# A minibinder against a sigma factor region 4 domain

The target is an RNA polymerase sigma factor 70 region 4 type 2 domain-containing protein from Streptomycetaceae, of which the sequence used here may be a single domain. Its site is rich in arginine and combines helical surface with loops.

Target sequence: MDKPPSPFEQLADLAAGDATLDQAVALTAALAAIPDLQKWLREQRQRVVRTVHERDGISYTDMAPTLGVKPERVSGIARGHSRTPRKKSSDQ

Starting binder, 91 residues: PSPYELWEMMEGYLEAAEKNLDAEKFINGIKYVFREAKKFSPEARKIFEKREKDLEEAEKIPNHFAKLDELHGLAEYVIETLVELIEAEEQ

Co-folded model of the target and the binder:
């Protein structure tokens, strides 16, 4: 198939036109960027799940079948792990 | 290791998995954390034994990147649980 898989149709530009060395370099850079893309997608998914829950009142349990995961996974997506523990306090 | 040390290690395993996309190394790191965290208390053992079932399910996922995504979520849950244990020691 000459097209990128859905939903990445915009990536078709990387493969468009004549084959060139510059094109091979761009495709190589795109391959190297995949871990960053995964991280970005996880972050956007977290933001979207939080927004739907908080704004629209849809429970994590109700979201779960649509996301194809267990309800506990949905609440985990919303929570993430950005919190750093309080360090052991020597002053308290 | 202490809850704080295991937290540091779990964060490190998660960060490494985000960069190298190596599910096997990630699983091995999570298993190590489970083994050590279950030693903290009967309550911790119960919590992490439940999570071991989630790990077993994730290991069965055939799509490599879907597996990594599931492992990522499990690691985040483990990190939050370790944070709670660390903070409970401060109470």
């Amino acid at each position: 198939m000459d097209k990128p898989p859905s939903p990445f149709e915009q990536l078709a530009d990387l493969a468009a036109g004549d084959a060139t060395l510059d094109q091979a370099v761009a495709l190589t850079a795109a391959l190297a960027a995949i871990p960053d893309l995964q991280k970005w997608l996880r972050e956007q998914r977290q933001r979207v799940v939080r927004t739907v829950h908080e704004r629209d009142g849809i429970s994590y349990t109700d979201m779960a079948p649509t996301l194809g995961v267990k309800p506990e996974r949905v609440s985990g997506i919303a929570r993430g792990h950005s919190r750093t523990p309080r360090k052991k306090s020597s002053d308290q | 290791p202490s809850p704080y040390e295991l937290w540091e290690m779990m964060e490190g395993y998660l960060e490494a998995a985000e960069k190298n996309l190596d599910a096997e190394k990630f699983i091995n790191g999570i298993k190590y954390v489970f083994r050590e965290a279950k030693k903290f208390s009967p309550e911790a053992r119960k919590i992490f034994e439940k999570r071991e079932k989630d790990l077993e399910e994730a290991e069965k996922i055939p799509n490599h990147f879907a597996k990594l995504d599931e492992l990522h979520g499990l690691a985040e849950y483990v990190i939050e649980t370790l944070v709670e244990l660390i903070e409970a020691e401060e109470q």

Initially, binder helix 4 runs from target R42, R45 and R73 to the target loop spanning G80 to R86. Helix 1 also meets that loop, while helix 3 approaches target K70 and E72.

All structures are computed, and changes in binding reflect how a structure prediction model scores each interface, not measurements. Each variant is built on and compared with the reference, the best design up to that point.

## 1. E11M

The helix 1 edit E11M leaves predicted binding about the same. The binder's glutamate hydrogen-bonds to target H81, whereas methionine rests against that residue. Nonpolar contact appears to be a fair exchange for the polar one, and the starting design remains the reference.

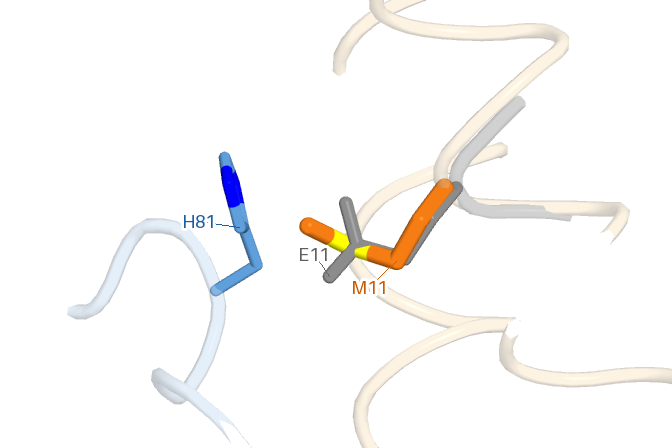
Binder edit E11M beside target H81, with the old side chain gray, the new one orange and the target blue. In every panel, a dashed line is a polar contact in that particular model; the text counts only contacts that most of the models share.

## 2. H72N, G73Y and Y77M

With H72N, G73Y and Y77M in helix 4, the variant is predicted to bind more weakly. In the reference, binder H72 hydrogen-bonds to target R42, while binder G73 and Y77 only graze the target. The variant cannot be placed reliably, so its contacts are unknown. A tyrosine in place of glycine might crowd target R73, but any of the edits could be responsible.

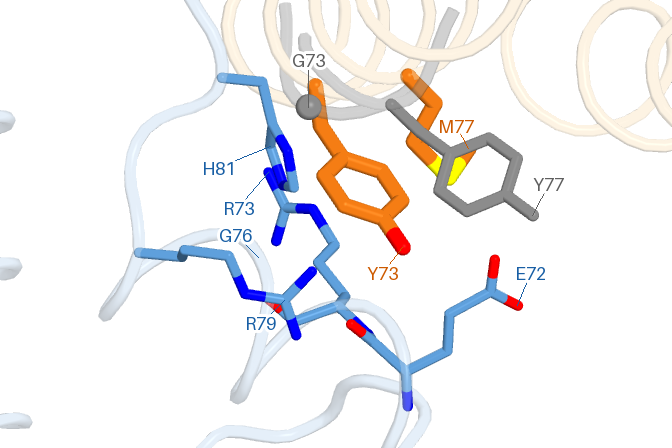
Binder edits G73Y and Y77M with target E72, R73, R79 and H81.

## 3. E70Y, E80K and I86L

The helix 4 combination E70Y, E80K and I86L is inferior by the score. Binder E70 and E80 originally form salt bridges with target R73 and R79, respectively, and binder I86 lies against target P85. No dependable structure emerges, but removing one negative charge and reversing another plausibly spoils the match to these arginines.

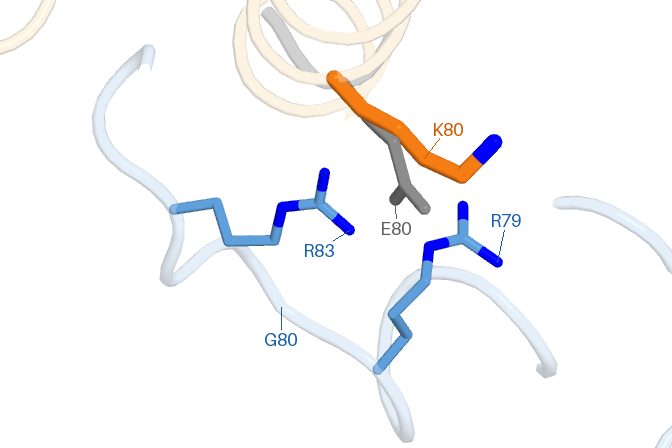
Binder edit E80K with target R79, G80 and R83.

## 4. W7Y, E11L and R51F

Combining W7Y and E11L in helix 1 with R51F in helix 3 gives a variant roughly equivalent by the score. Like tryptophan, binder Y7 contacts target P85, and it adds hydrogen bonds to the target backbone from S82 to T84. However, binder L11 only brushes the target, F51 gives up the salt bridge to target E72, and binder E87 loses its bridge to target R86. Gains and losses may cancel, and the edits are not kept.

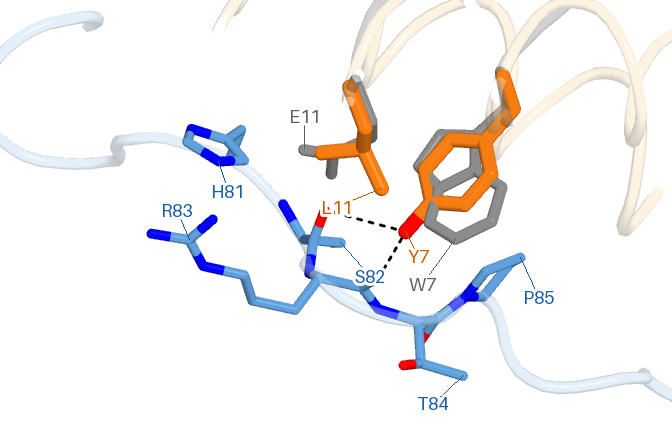
Binder edits W7Y and E11L with target H81 through P85.

## 5. H72Y, E76S and E80Q

The variant carrying H72Y, E76S and E80Q in helix 4 is predicted to bind more weakly. Binder Y72 still lies against target R42, but without a hydrogen bond. Binder S76 hydrogen-bonds to the backbone of target G80, and Q80 meets target R79 through a hydrogen bond instead of a salt bridge. Neutral polar groups may be poor substitutes for acids on this basic surface, although the tyrosine could also contribute.

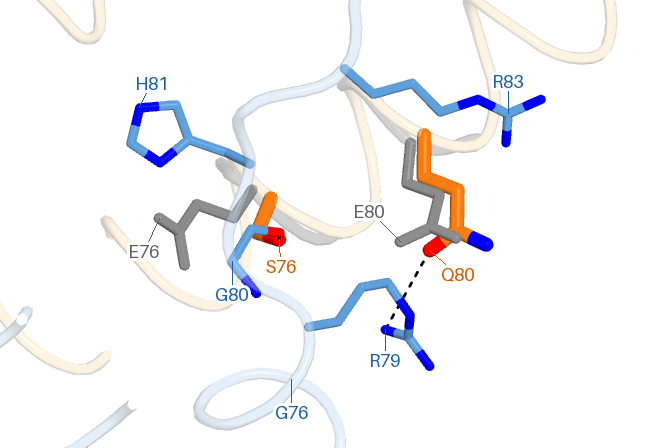
Binder edits E76S and E80Q with target R79, G80 and H81.

## 6. W7L, E76S and E80K

Together, W7L in helix 1 and E76S and E80K in helix 4 are far inferior by the score. They remove the ring that covers target T84 and P85, and the acids that engage target H81 and R79. The new arrangement is uncertain, but lysine near target R79 would be expected to add repulsion to those losses.

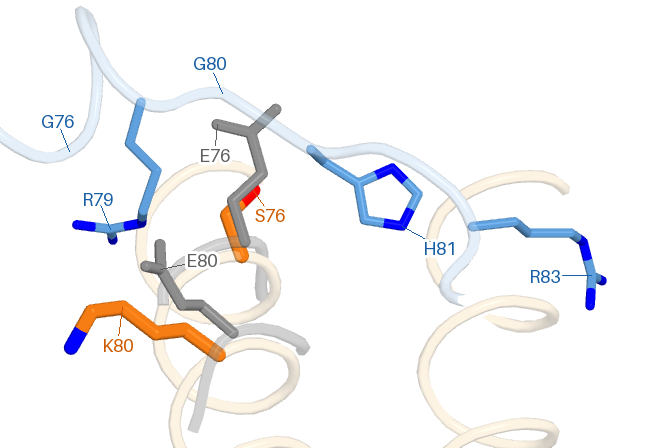
Binder edits E80K and E76S with target R79, G80, H81 and R83.

## 7. E57W, H72W and V83E

With E57W in helix 3 and H72W and V83E in helix 4, the binder is predicted to bind more weakly. In the reference, binder E57 pairs with target K70, H72 with target R42, and V83 nestles against target R83 and P85. The variant yields no trustworthy placement. A lost salt bridge, added bulk and a charge at a nonpolar contact are all possible causes.

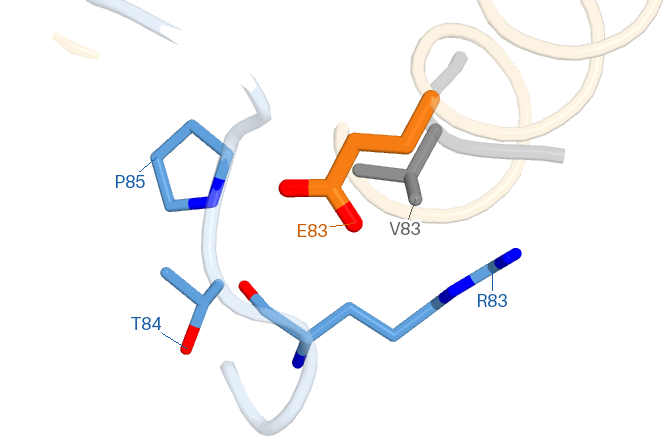
Binder edit V83E with target R83, T84 and P85.

## 8. D69Y and E84D

The helix 4 pair D69Y and E84D proves far inferior by the score. Binder D69 normally forms salt bridges with target R45 and R73, whereas E84 hardly reaches target R83. Although the new contacts cannot be assigned, exchanging a compact acid between arginines for a large neutral ring seems more damaging than shortening a peripheral acid.

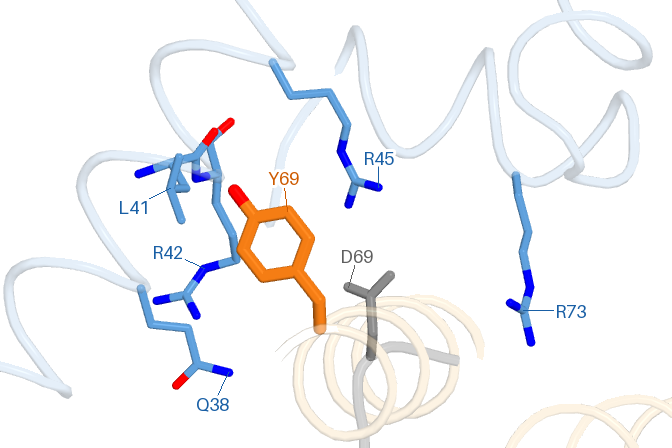
Binder edit D69Y with target R42, R45 and R73.

## 9. H72Q

With the single helix 4 edit H72Q, the variant is predicted to bind more tightly. Glutamine keeps histidine's packing against target R42 but directs its hydrogen bond to target Q38. Binder E76 gains a salt bridge with target R42, while binder E11 loses its hydrogen bond to target H81. The flexible amide may free the arginine to pair with a charged partner. This variant becomes the reference.

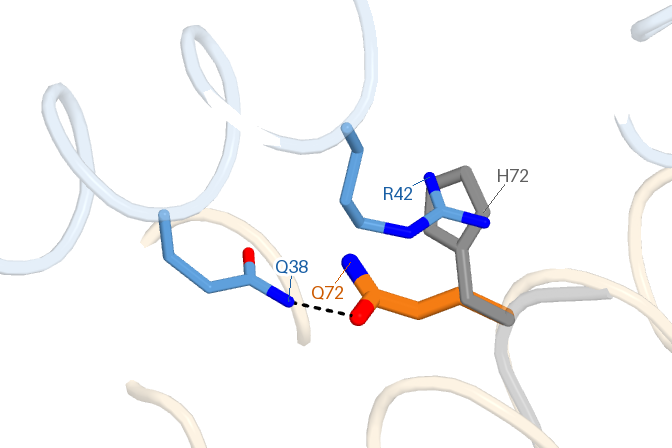
Binder edit H72Q with target Q38 and R42.

## 10. E11M and F34L

Adding E11M in helix 1 and F34L in helix 2 produces a variant superior by the score. Binder M11 lies against target R83, which the glutamate only skimmed. That arginine also gains salt bridges with binder E18 and E76, and its backbone hydrogen-bonds to binder W7. In exchange, binder E18 leaves target K39 and binder Y4 leaves target P85.

Binder position 34 has no persistent target contact before or after. Since E11M made little difference in the starting design, the gain could depend on Q72, on an indirect effect of L34, or on both. Both edits join H72Q in the reference.

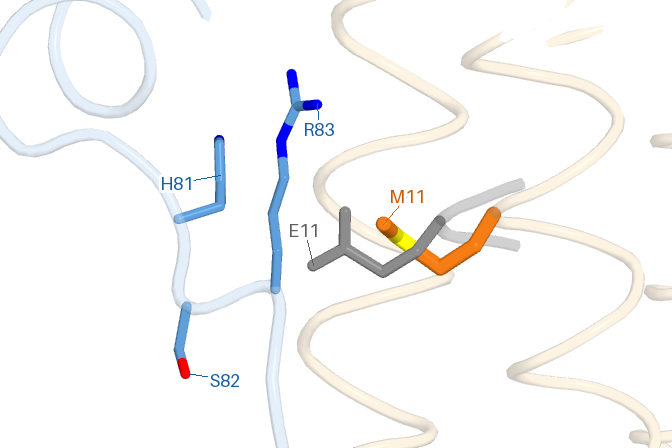
Binder edit E11M with target H81, S82 and R83.

## 11. F26Y, E59M and Q72H

A variant with F26Y in helix 2, E59M in helix 3 and Q72H in helix 4 is predicted to bind more weakly. Binder Y26 scarcely reaches target R42, and M59 makes no lasting contact. The restored histidine lacks the hydrogen bond to target Q38, and target R83 loses its contacts with binder W7, M11 and E18. Variant 9 suggests the reversion as the cause, though it is not isolated here.

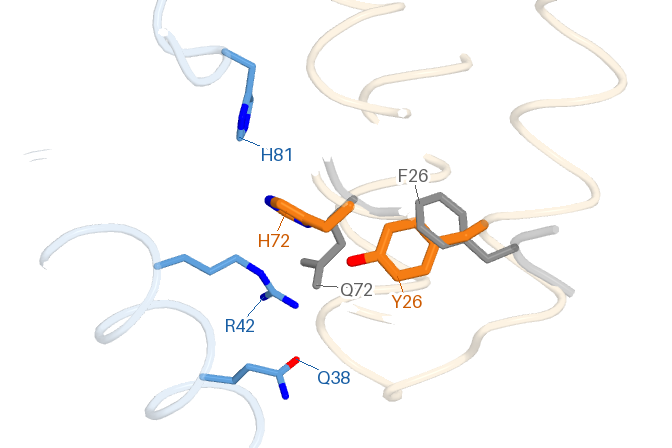
Binder edits Q72H and F26Y with target Q38, R42 and H81.

## 12. E70V, E76Y and E87I

The helix 4 edits E70V, E76Y and E87I leave the design far inferior by the score. In the reference, binder E70 forms a salt bridge with target R73, E76 bridges target R42 and R83, and E87 hydrogen-bonds to the backbone of target R86. The variant has no reliable bound geometry, probably because uncharged side chains cannot supply the same attraction along the helix.

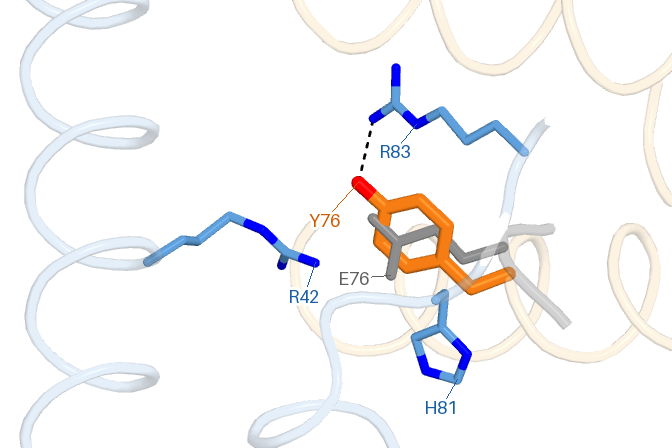
Binder edit E76Y with target R42, H81 and R83.

## 13. M9I, H64Y and E84K

With M9I in helix 1 and H64Y and E84K in helix 4, the variant is predicted to bind more tightly. None of these positions holds a consistent target contact before or after, although binder L14 now settles against target R83. The contacts do not clearly explain the gain, which may arise from an adjustment within the binder. All three edits pass into the reference.

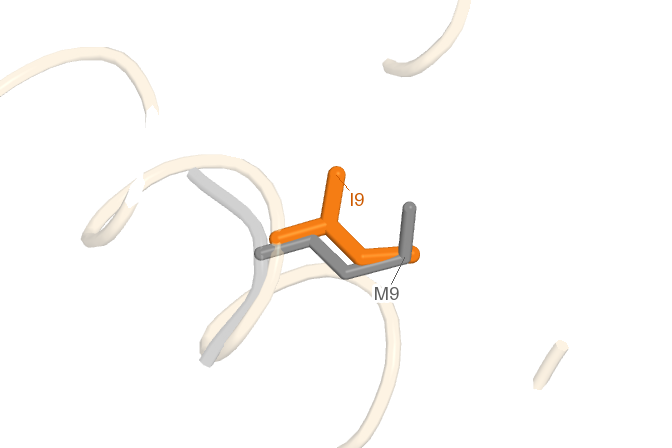
Binder edit M9I, with no target residue near enough to be drawn.

## 14. D69T, E76D and Y77G

The helix 4 variant D69T, E76D and Y77G is predicted to bind much more weakly. Binder D69 in the reference pairs with target R42, R45 and R73, and E76 with target R42 and R83. Binder Y77 lies against target E72 and H81. The new interface is unresolved, but threonine lacks the charge, aspartate has less reach, and glycine removes the ring and may destabilize the helix.

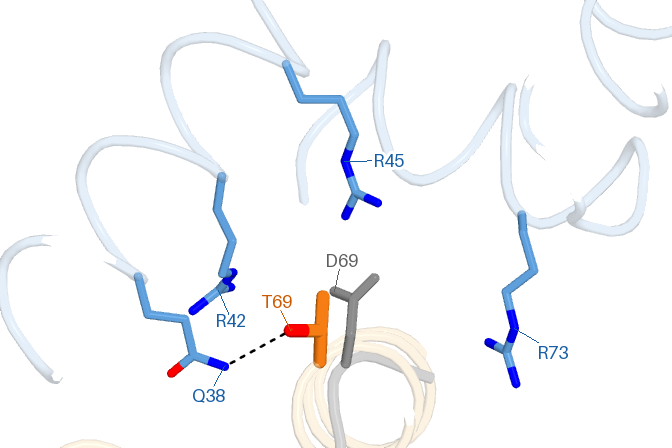
Binder edit D69T with target Q38, R42, R45 and R73.

## 15. E80L

On its own, E80L in helix 4 is far inferior by the score. The glutamate forms a salt bridge with target R79 and hydrogen-bonds to target H81 and the backbone of S82. Leucine retains only the packing against H81, and new contacts by binder W7 and E87 do not compensate. The carboxylate appears important, consistent with the earlier variants carrying lysine or glutamine here.

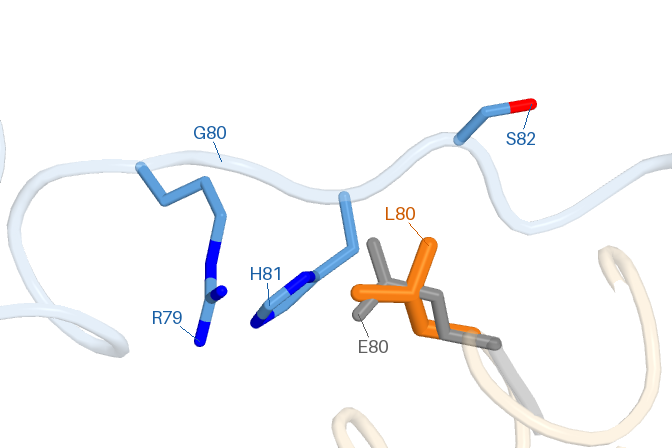
Binder edit E80L with target R79, G80, H81 and S82.

## 16. Y64L, Q72N and Y77M

Introducing Y64L, Q72N and Y77M into helix 4 gives a variant predicted to bind much more weakly. Binder position 64 still has no stable target contact. The shorter N72 lacks the hydrogen bond to target Q38, and M77 preserves tyrosine's packing but not its hydrogen bond to the backbone of target E72. Binder E76 also loses its salt bridge with target R42. Packing alone seems insufficient here, though the edits cannot be separated.

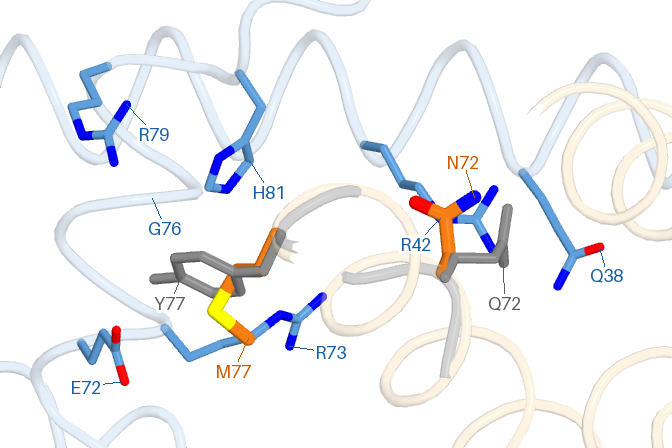
Binder edits Y77M and Q72N with target Q38, R42, E72 and H81.

## 17. V83M

The helix 4 edit V83M is far inferior by the score. Valine fits against target R83, T84 and P85, whereas methionine contacts target S82 to T84 and misses P85. Binder Y77 also loses hold of target E72, and binder E80 loses its hydrogen bond to the backbone of target S82. The longer side chain may shift the helix against the loop, disturbing contacts well beyond its own.

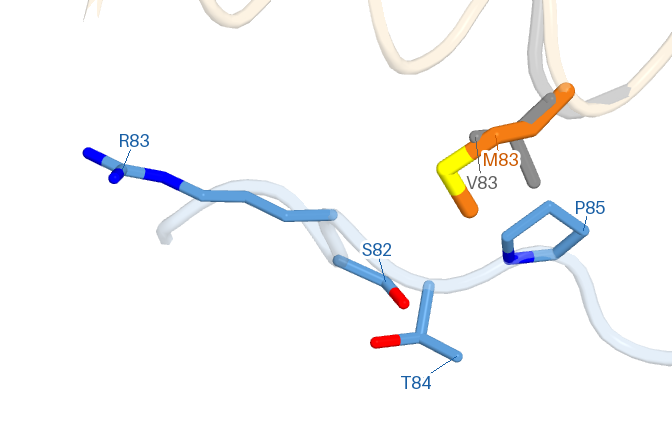
Binder edit V83M with target S82, R83, T84 and P85.

## The final design and what the target favors

Variant 13 is the best overall and is predicted to bind much more tightly than the starting design, with a confidently modelled interface. It carries M9I, E11M, F34L, H64Y, H72Q and E84K.

Final sequence: PSPYELWEIMMGYLEAAEKNLDAEKFINGIKYVLREAKKFSPEARKIFEKREKDLEEAEKIPNYFAKLDELQGLAEYVIETLVKLIEAEEQ

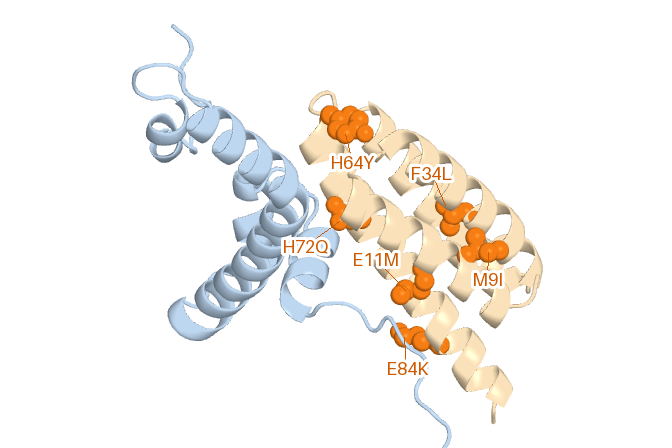
The final complex, with the target pale blue, the binder pale orange and side chains that differ from the start as orange spheres.

The predictions favor an acidic face on binder helix 4, with D69, E70, E76 and E80 meeting target R42, R45, R73, R79 and R83. The evidence is most direct for E80, since the others change only in combination. On the same helix, they favor glutamine at 72 to reach target Q38, a compact valine at 83 against the target loop, and probably tyrosine at 77 for both packing and hydrogen bonding.

Binder helix 1 appears more tolerant, with an aromatic residue at 7 beside target P85, and M11, L14 and E18 gathered around target R83 in the final design. The predictions argue against neutralizing or reversing the interface acids of helix 4, lengthening the side chain at binder position 83, or, less certainly, placing asparagine or a bulky ring at binder position 72.